# Designing a minibinder against a HIT domain-containing protein

The target is a HIT domain-containing protein from Bacteriovoracales.

Target sequence: MFKLHEVFKKDLIEITDMKLSKLMLLPDQENPWAVLVPKREEIREIHELSWDDQVTLLEEINEVSRFLSDNYHPKKLNIGALGNMVSQLHVHIICRYENDRSWPGAIWGTKATKETHNISDLESTFRAHFEASRLSK

Starting binder sequence: MKRLHENIGVKKEKAEEVKKEIEKFLKEELKIKDFKVFQLGPSSVEKSGLPKDWAVLAVVVKAEGEKLEKLDKFLEKLEKKYGIEFVAYYIR

Folding the sequences together gives this model.
Amino acid sequence: MFKLHEVFKKDLIEITDMKLSKLMLLPDQENPWAVLVPKREEIREIHELSWDDQVTLLEEINEVSRFLSDNYHPKKLNIGALGNMVSQLHVHIICRYENDRSWPGAIWGTKATKETHNISDLESTFRAHFEASRLSK
Amino acid sequence: MKRLHENIGVKKEKAEEVKKEIEKFLKEELKIKDFKVFQLGPSSVEKSGLPKDWAVLAVVVKAEGEKLEKLDKFLEKLEKKYGIEFVAYYIR
């Protein structure tokens, strides 16, 4: 049975379920920051997923990446899975800018230096794109 | 109080005009302060199955159910006027 780690429940905003992963928003006011958590039991690393799940994960990363690029126009995306603190597999997808807090260095372990984005607006934009449910009109 | 999220498709050349009409209606007719109307990027157009020369506007409103019903009727009028497509709708 898949269980979302308690740190993710505490620290991240749950947006929706994608085909394989829970899509989460890390509430950072400077860098739009998505986190994908594959809904698989006891998975710590990407290579532990079945091949089909690895392909699905990549498709999800690509959709999130296009969404972030279209809406937030990053200079680069940083994509990574660290897991040193929480070993449940999760993939970060982060908008980076030449004027951001740690450019050109890594963003992990740094603090936001600007309030470029309102968290409520980020959440609304993520939900508007990823939550696809139409009630009859 | 409820929170409505609605995505509508519209031809690109009409998107700003439609956005302004919705904002005006929300502000002036419904007297709603808690709303956002914004254009999503091209990946949302693709996901919605809309042609590339279309845009997607997201409408996010927190209001009483009666005001949300009036908004829905207004959007139906805009559908007739501009050929809007309703893409996604949810209340939470």

Every structure and every change in binding described here is a computational prediction, with no measurement to confirm it.

## Design 1: p.Asp72Ala

Problem: What happens when Asp72, in the binder's third helix, becomes alanine?

Solution: The replacement is predicted to be tolerated, without benefit, so the starting sequence remains the working design. Neither side chain holds a steady contact with the target. The pose shifts, and among other changes binder His5 gains contact with target Ala128 and Glu131 while binder Tyr89 loses target Ser133 and Leu135. These changes may offset each other.

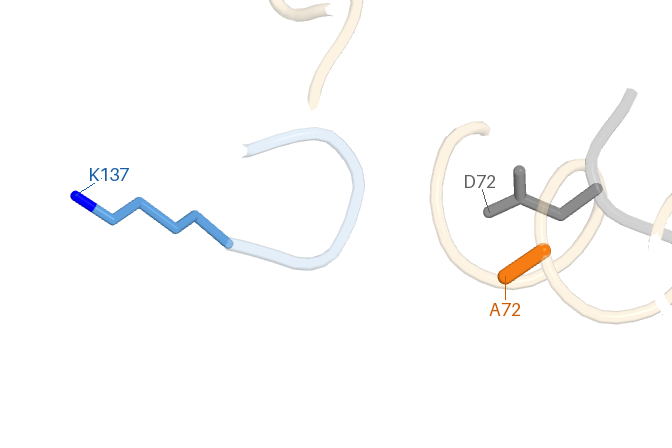
Close-up of p.Asp72Ala, with the old side chain in gray, the new one in orange and target Lys137 in blue. Throughout, dashed lines are the polar contacts of just the one model drawn; the text goes by what most predictions agree on, which may be fewer bonds.

## Design 2: p.Tyr89Lys

Problem: How does lysine compare with the aromatic Tyr89 in the binder's fourth strand?

Solution: Predicted binding is stronger, and Lys89 enters the working design. The tyrosine packs against target Leu135, and its backbone hydrogen bonds to that of target Ser133. The lysine only grazes Leu135, and binder Lys47 loses a hydrogen bond to the backbone of target His129. These losses do not explain the improvement.

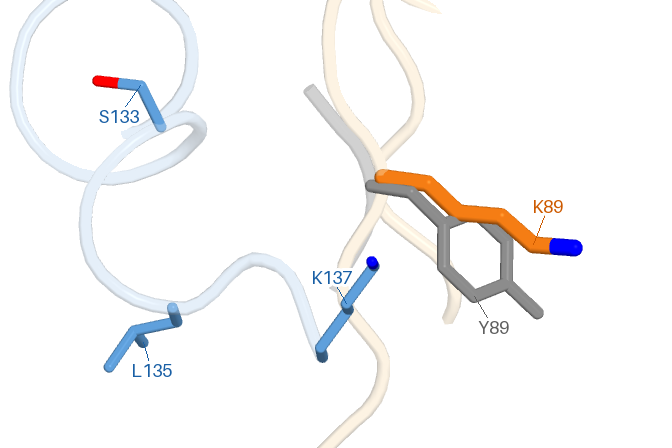
Close-up of p.Tyr89Lys with target Ser133, Leu135 and Lys137.

## Design 3: p.Arg92Phe

Problem: The binder's fourth strand ends in Arg92. What if phenylalanine takes its place?

Solution: This is computed to be highly unfavorable. Arginine forms a salt bridge with target Glu131, despite lying near the positive charge of target Arg127. With phenylalanine, the binder cannot be placed reliably on the target. An uncharged ring cannot form that bridge, which may matter more than the repulsion it removes.

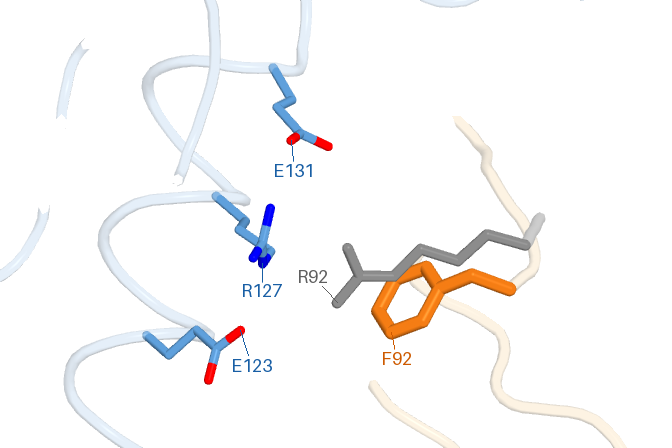
Close-up of p.Arg92Phe with target Glu123, Arg127 and Glu131.

## Design 4: p.Glu46Trp

Problem: What does a bulky tryptophan do in place of Glu46, in the binder's second helix?

Solution: The design is inferior by the score. Neither residue engages the target steadily, and binder Lys47 even regains its hydrogen bond to the backbone of target His129. The contacts leave the decline unexplained.

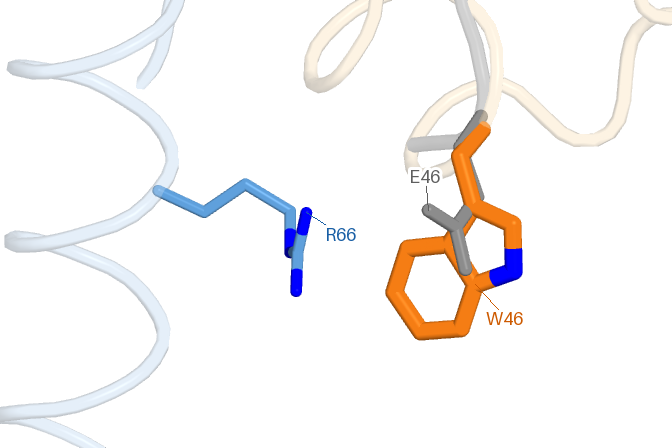
Close-up of p.Glu46Trp with target Arg66.

## Design 5: p.Ser48Phe

Problem: In the same binder helix, what follows when Ser48 becomes phenylalanine?

Solution: The replacement is predicted to be advantageous, and Phe48 joins Lys89 in the working design. Serine has no lasting contact, whereas the ring lightly brushes target Ala128, His129 and Ala132. It may help by covering that patch, although such faint contacts make the explanation tentative.

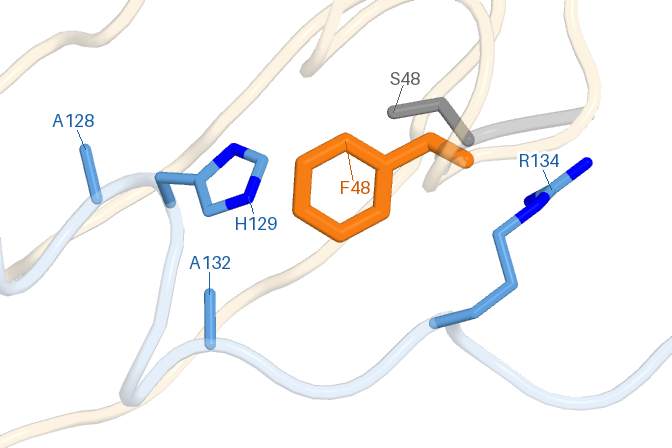
Close-up of p.Ser48Phe with target Ala128, His129, Ala132 and Arg134.

## Design 6: p.Ala88Phe

Problem: How does phenylalanine fare in place of Ala88, in the binder's fourth strand?

Solution: Predicted binding is much weaker. Alanine rests against target Ala132, and the ring extends that contact to target Ser133 and Leu135. Binder His5 gains packing on target Arg127 and Ala128, but binder Tyr90 comes away from target Ala132. The added bulk probably disturbs a close fit along the strand.

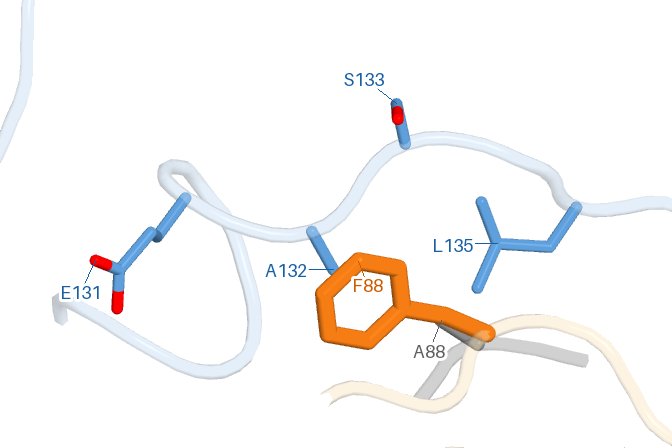
Close-up of p.Ala88Phe with target Glu131, Ala132, Ser133 and Leu135.

## Design 7: p.Lys47Ala

Problem: What is the effect of shortening Lys47, in the binder's second helix, to alanine?

Solution: The change is computed to be unfavorable. Lysine lies against target His129, which alanine scarcely reaches. A lysine offers a long hydrocarbon stem as well as a charge, and that stem plausibly supplies useful packing here.

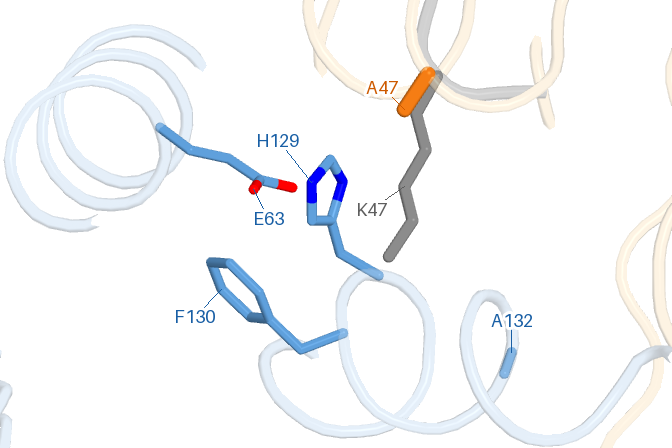
Close-up of p.Lys47Ala with target Glu63, His129, Phe130 and Ala132.

## Design 8: p.Ala88Tyr

Problem: Tyrosine carries a polar hydroxyl on its ring. How does it compare with binder Ala88?

Solution: It is far inferior by the score. Tyrosine keeps alanine's contact with target Ala132 and adds target Leu135, but binder Tyr90 loses its hydrogen bond to target Glu131 and its packing on Glu131 and Ala132. As with phenylalanine, a ring here seems to unsettle the neighboring contacts.

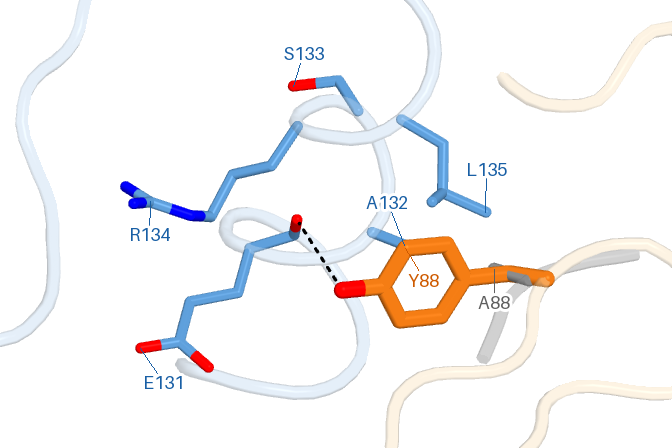
Close-up of p.Ala88Tyr with target Glu131 through Leu135.

## Design 9: p.Asn7Phe

Problem: What if the polar Asn7, in the binder's first strand, gives way to phenylalanine?

Solution: The replacement is predicted to be severely damaging. Asparagine hydrogen bonds to the backbone of target Ala128, while phenylalanine packs on target Ser124, Thr125 and Ala128. The pose shifts: binder Arg3 and His5 engage target Asp121, and binder Lys36 loses its hydrogen bonds to target Ser120 and Ser124. The asparagine's directional bond may help keep the binder aligned.

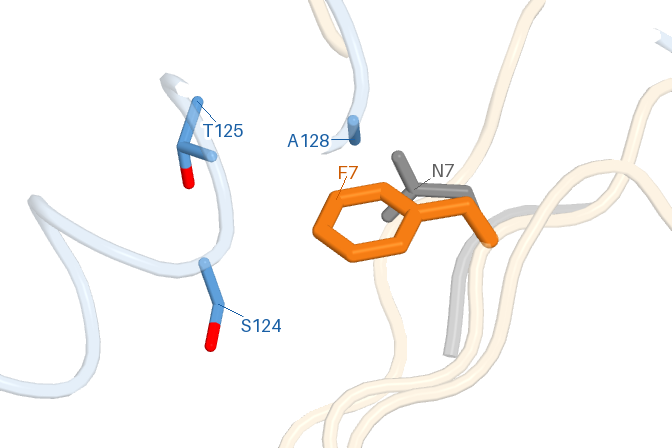
Close-up of p.Asn7Phe with target Ser124, Thr125 and Ala128, the old binder overlaid on the new pose.

## Design 10: p.Lys36Leu

Problem: In the binder's second strand, how does a nonpolar leucine compare with Lys36?

Solution: Leucine gives weaker predicted binding. Lysine hydrogen bonds to target Ser120 and Ser124 and forms a salt bridge with target Asp121, whereas leucine merely packs against Asp121. Farther away, binder Ala88 and Tyr90 also lose contacts. This patch of hydroxyls and a carboxylate appears to prefer a positively charged hydrogen bond donor.

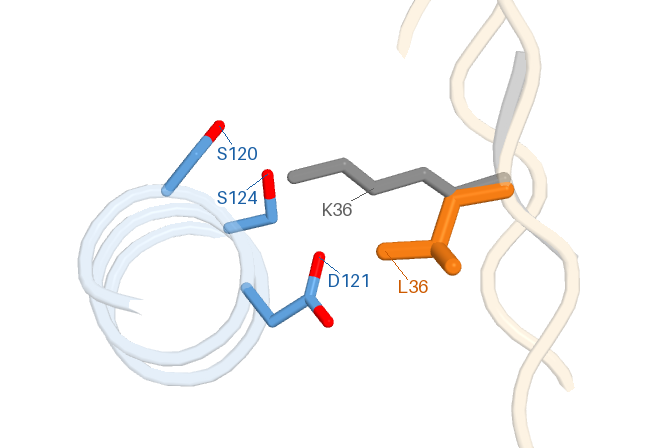
Close-up of p.Lys36Leu with target Ser120, Asp121 and Ser124.

## Design 11: p.Gly41Lys

Problem: Gly41 sits in the loop before the binder's second helix. What does lysine do there?

Solution: The result is computed to be strongly unfavorable. The glycine backbone hydrogen bonds to target Asn71, and the lysine variant has no dependable bound arrangement. Glycine fits tight spaces and adopts backbone angles that other residues resist, and this loop may need either property.

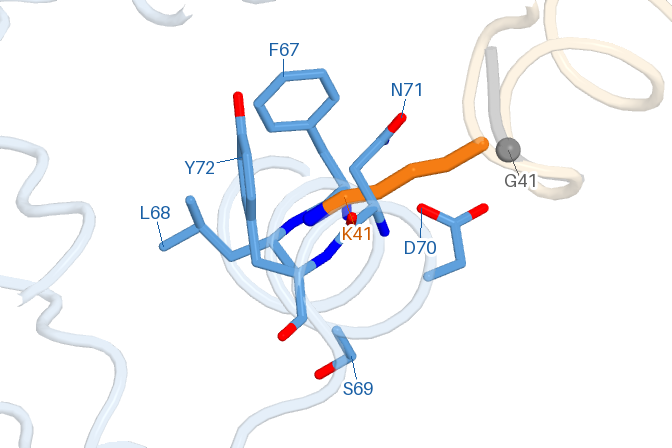
Close-up of p.Gly41Lys with target Phe67 through Tyr72, the variant overlaid on the earlier design's pose.

## Design 12: p.Phe86Leu

Problem: What comes of exchanging Phe86, in the binder's fourth strand, for leucine?

Solution: Predicted binding is about the same, and the working design keeps Phe86. The phenylalanine has no steady contact at this stage, while leucine packs on target Leu135. Binder Lys47, Val87 and Lys89 gain contacts too, but binder Ala88 leaves target Ala132. New contacts evidently need not add up to a gain.

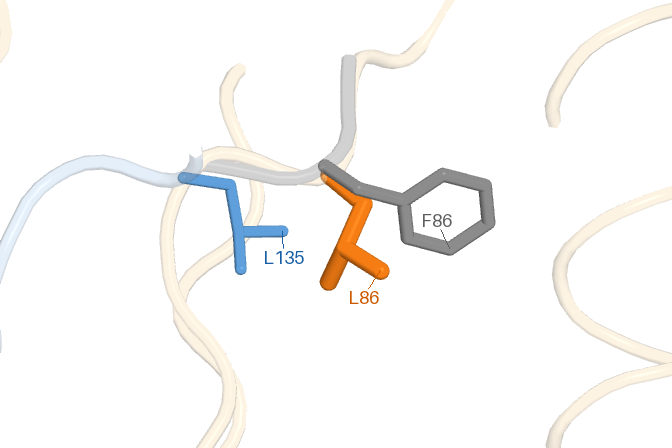
Close-up of p.Phe86Leu with target Leu135.

## Design 13: p.Phe48Leu

Problem: And what does the same exchange do at Phe48, in the binder's second helix?

Solution: Here it is predicted to be very damaging. The ring's light contacts with target Ala128, His129 and Ala132 disappear. Binder Lys36 and Ala88 gain some packing, but binder Tyr90 loses its hydrogen bond to target Glu131 and its packing on target Ala132. The ring's reach or flat shape may matter, though its contacts hardly account for so large an effect.

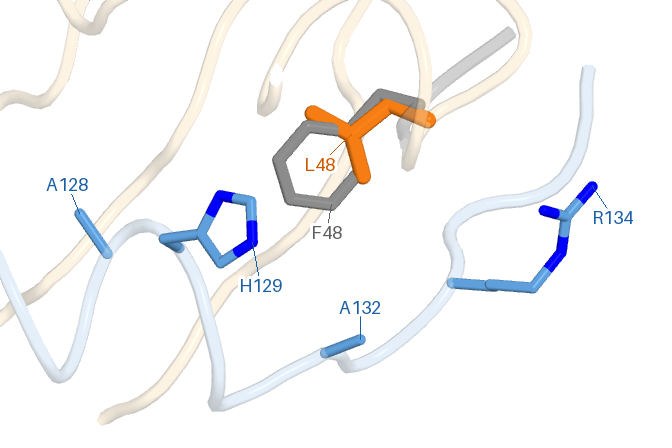
Close-up of p.Phe48Leu with target Ala128, His129, Ala132 and Arg134.

## Design 14: p.His5Arg

Problem: How does arginine fare in place of His5, in the binder's first strand?

Solution: By the score, this design is greatly inferior. Histidine makes no steady target contact in the working design, and arginine yields no trustworthy model of the complex. Repulsion from nearby target Arg127 is a possible cause, but there are no contacts to confirm it.

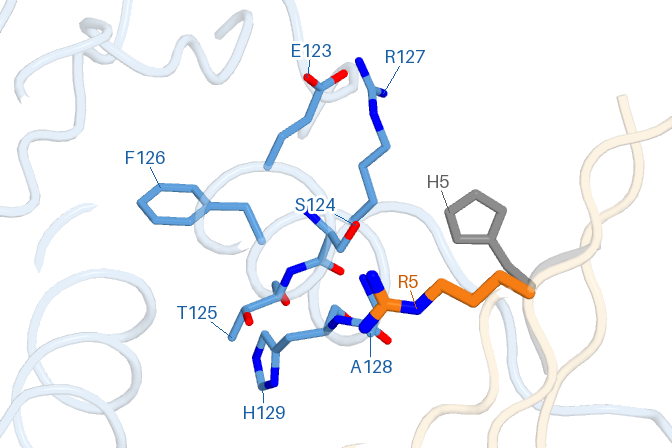
Close-up of p.His5Arg with target Glu123 through His129, the variant overlaid on the earlier design's pose.

## Design 15: p.His5Ile

Problem: What if binder His5 becomes isoleucine instead?

Solution: This is computed to be favorable, and Ile5 joins Phe48 and Lys89 in the working design. Unlike histidine, isoleucine packs steadily against target Arg127 and Ala128. Binder Arg3 gains a salt bridge with target Glu131 while nearing the like charge of Arg127, and binder Lys36 and Tyr90 give up hydrogen bonds. A compact nonpolar side chain plausibly suits the target's arginine stem and alanine methyl group.

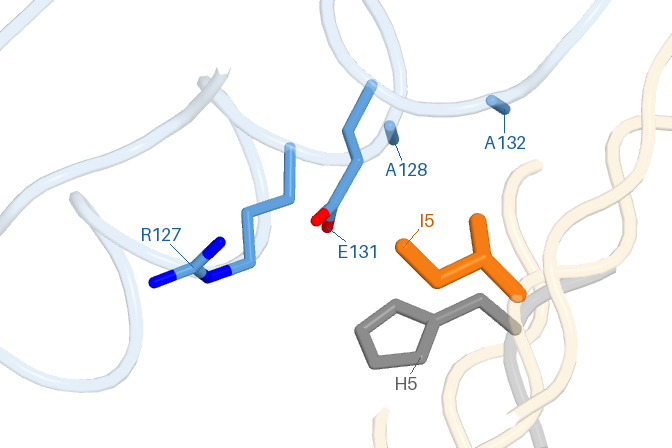
Close-up of p.His5Ile with target Arg127, Ala128, Glu131 and Ala132.

## Design 16: p.Leu40Val

Problem: Leu40 lies in the loop after the binder's second strand. How does valine compare?

Solution: Predicted binding is far weaker. Leucine packs on target Ala128, whereas valine only skims target Asn71, Thr125 and Ala128. Binder Ser43 also loses target Arg66, and binder Lys47 and Phe48 lose target Arg134. Valine seems too short to seat the loop and the helix that follows it.

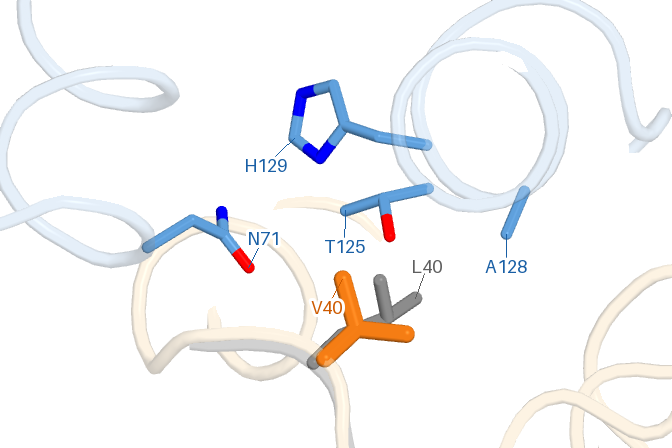
Close-up of p.Leu40Val with target Asn71, Thr125, Ala128 and His129.

## Design 17: p.Tyr90Val

Problem: What does valine do in place of Tyr90, in the binder's fourth strand?

Solution: The two are roughly level by the score, so Tyr90 stays. Both residues pack against target Glu131 and Ala132, which suggests that this contact does not require a ring. Elsewhere, binder Arg92 gains a salt bridge with target Glu131, and binder Phe48 parts from target Arg134.

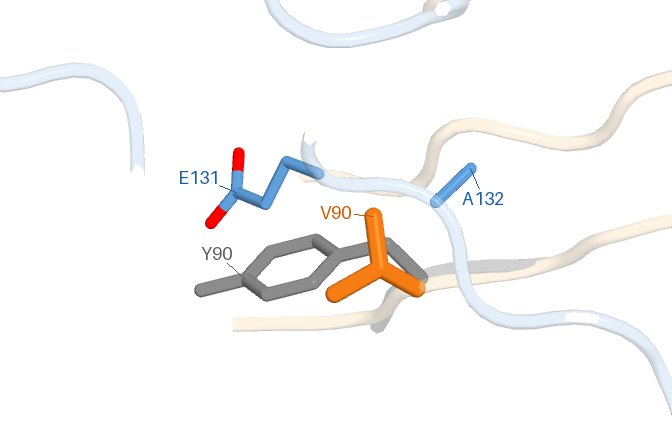
Close-up of p.Tyr90Val with target Glu131 and Ala132.

## Design 18: p.Ser44Tyr

Problem: Serine and tyrosine both carry a hydroxyl. What happens when tyrosine replaces Ser44 in the binder's second helix?

Solution: The replacement is predicted to be highly damaging. Serine hydrogen bonds to target His129, and with tyrosine the binder's position becomes uncertain. Tyrosine holds its hydroxyl much farther from the backbone, and there is probably no room for its ring.

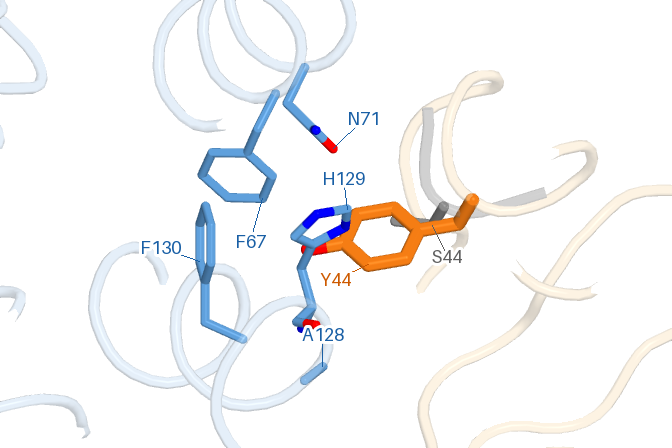
Close-up of p.Ser44Tyr with target Phe67, Asn71 and Ala128 through Phe130, the variant overlaid on the earlier design's pose.

## Design 19: p.Ala88Ile

Problem: Isoleucine is branched and has no ring. How does it fare in place of binder Ala88?

Solution: It is computed to be very unfavorable. Isoleucine retains contact with target Ala132 and reaches target Ser133 and Leu135. However, binder Arg3 loses its salt bridge with target Glu131, binder Lys36 loses packing on target Ser120 and Ser124, and binder Arg92 meets the like-charged target Arg127. With phenylalanine and tyrosine faring similarly, size is the likely common cause.

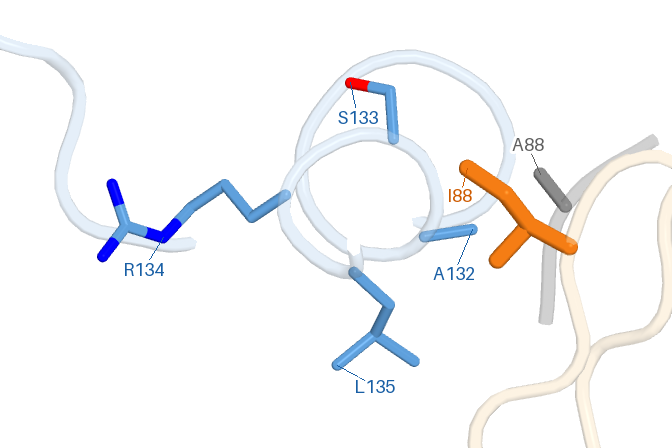
Close-up of p.Ala88Ile with target Ala132 through Leu135.

## The final design

The best design overall carries p.His5Ile, p.Ser48Phe and p.Tyr89Lys. Its predicted binding is far stronger than that of the starting sequence, and its interface is modelled with confidence.

Final binder sequence: MKRLIENIGVKKEKAEEVKKEIEKFLKEELKIKDFKVFQLGPSSVEKFGLPKDWAVLAVVVKAEGEKLEKLDKFLEKLEKKYGIEFVAKYIR

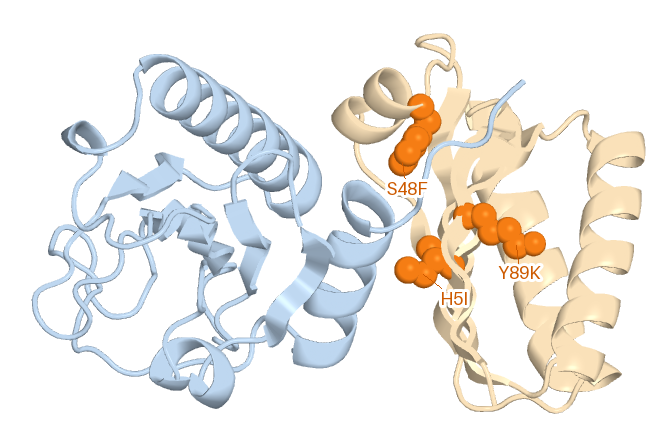
The whole final complex, with the target in pale blue, the binder in pale orange and the side chains that differ from the start as orange spheres.

## What does this target want from a binder?

Around target Ala128, the predictions favor nonpolar side chains with enough reach: isoleucine at binder position 5 and leucine at 40. Binder Phe38 packs there too, although no replacement tests it. Position 48 does better with phenylalanine than with serine or leucine, and its ring lies against target Arg134 in the final model.

They also favor specific polar partners: binder Asn7 for the backbone of target Ala128, binder Lys36 for target Ser120 and Asp121, and the binder's small Ser44 and long Lys47 for target His129. Binder Lys47 also pairs with target Glu63, and binder Gly41 offers its backbone to target Asn71.

In the final model, the binder's fourth strand runs along the target's tail, where binder Val87 and Lys89 form backbone hydrogen bonds with target Leu135 and Ser133, respectively. The predictions prefer a small alanine at binder position 88, lysine over tyrosine at 89, and arginine over phenylalanine at 92, although Arg92 has no steady contact in that model. Leucine at 86 and valine at 90 are tolerated.

The changes to avoid, according to the predictions, are added bulk at binder positions 41, 44 and 88, arginine at 5, tryptophan at 46, shorter side chains at 40 and 47, and nonpolar replacements for the hydrogen bond donors at 7 and 36.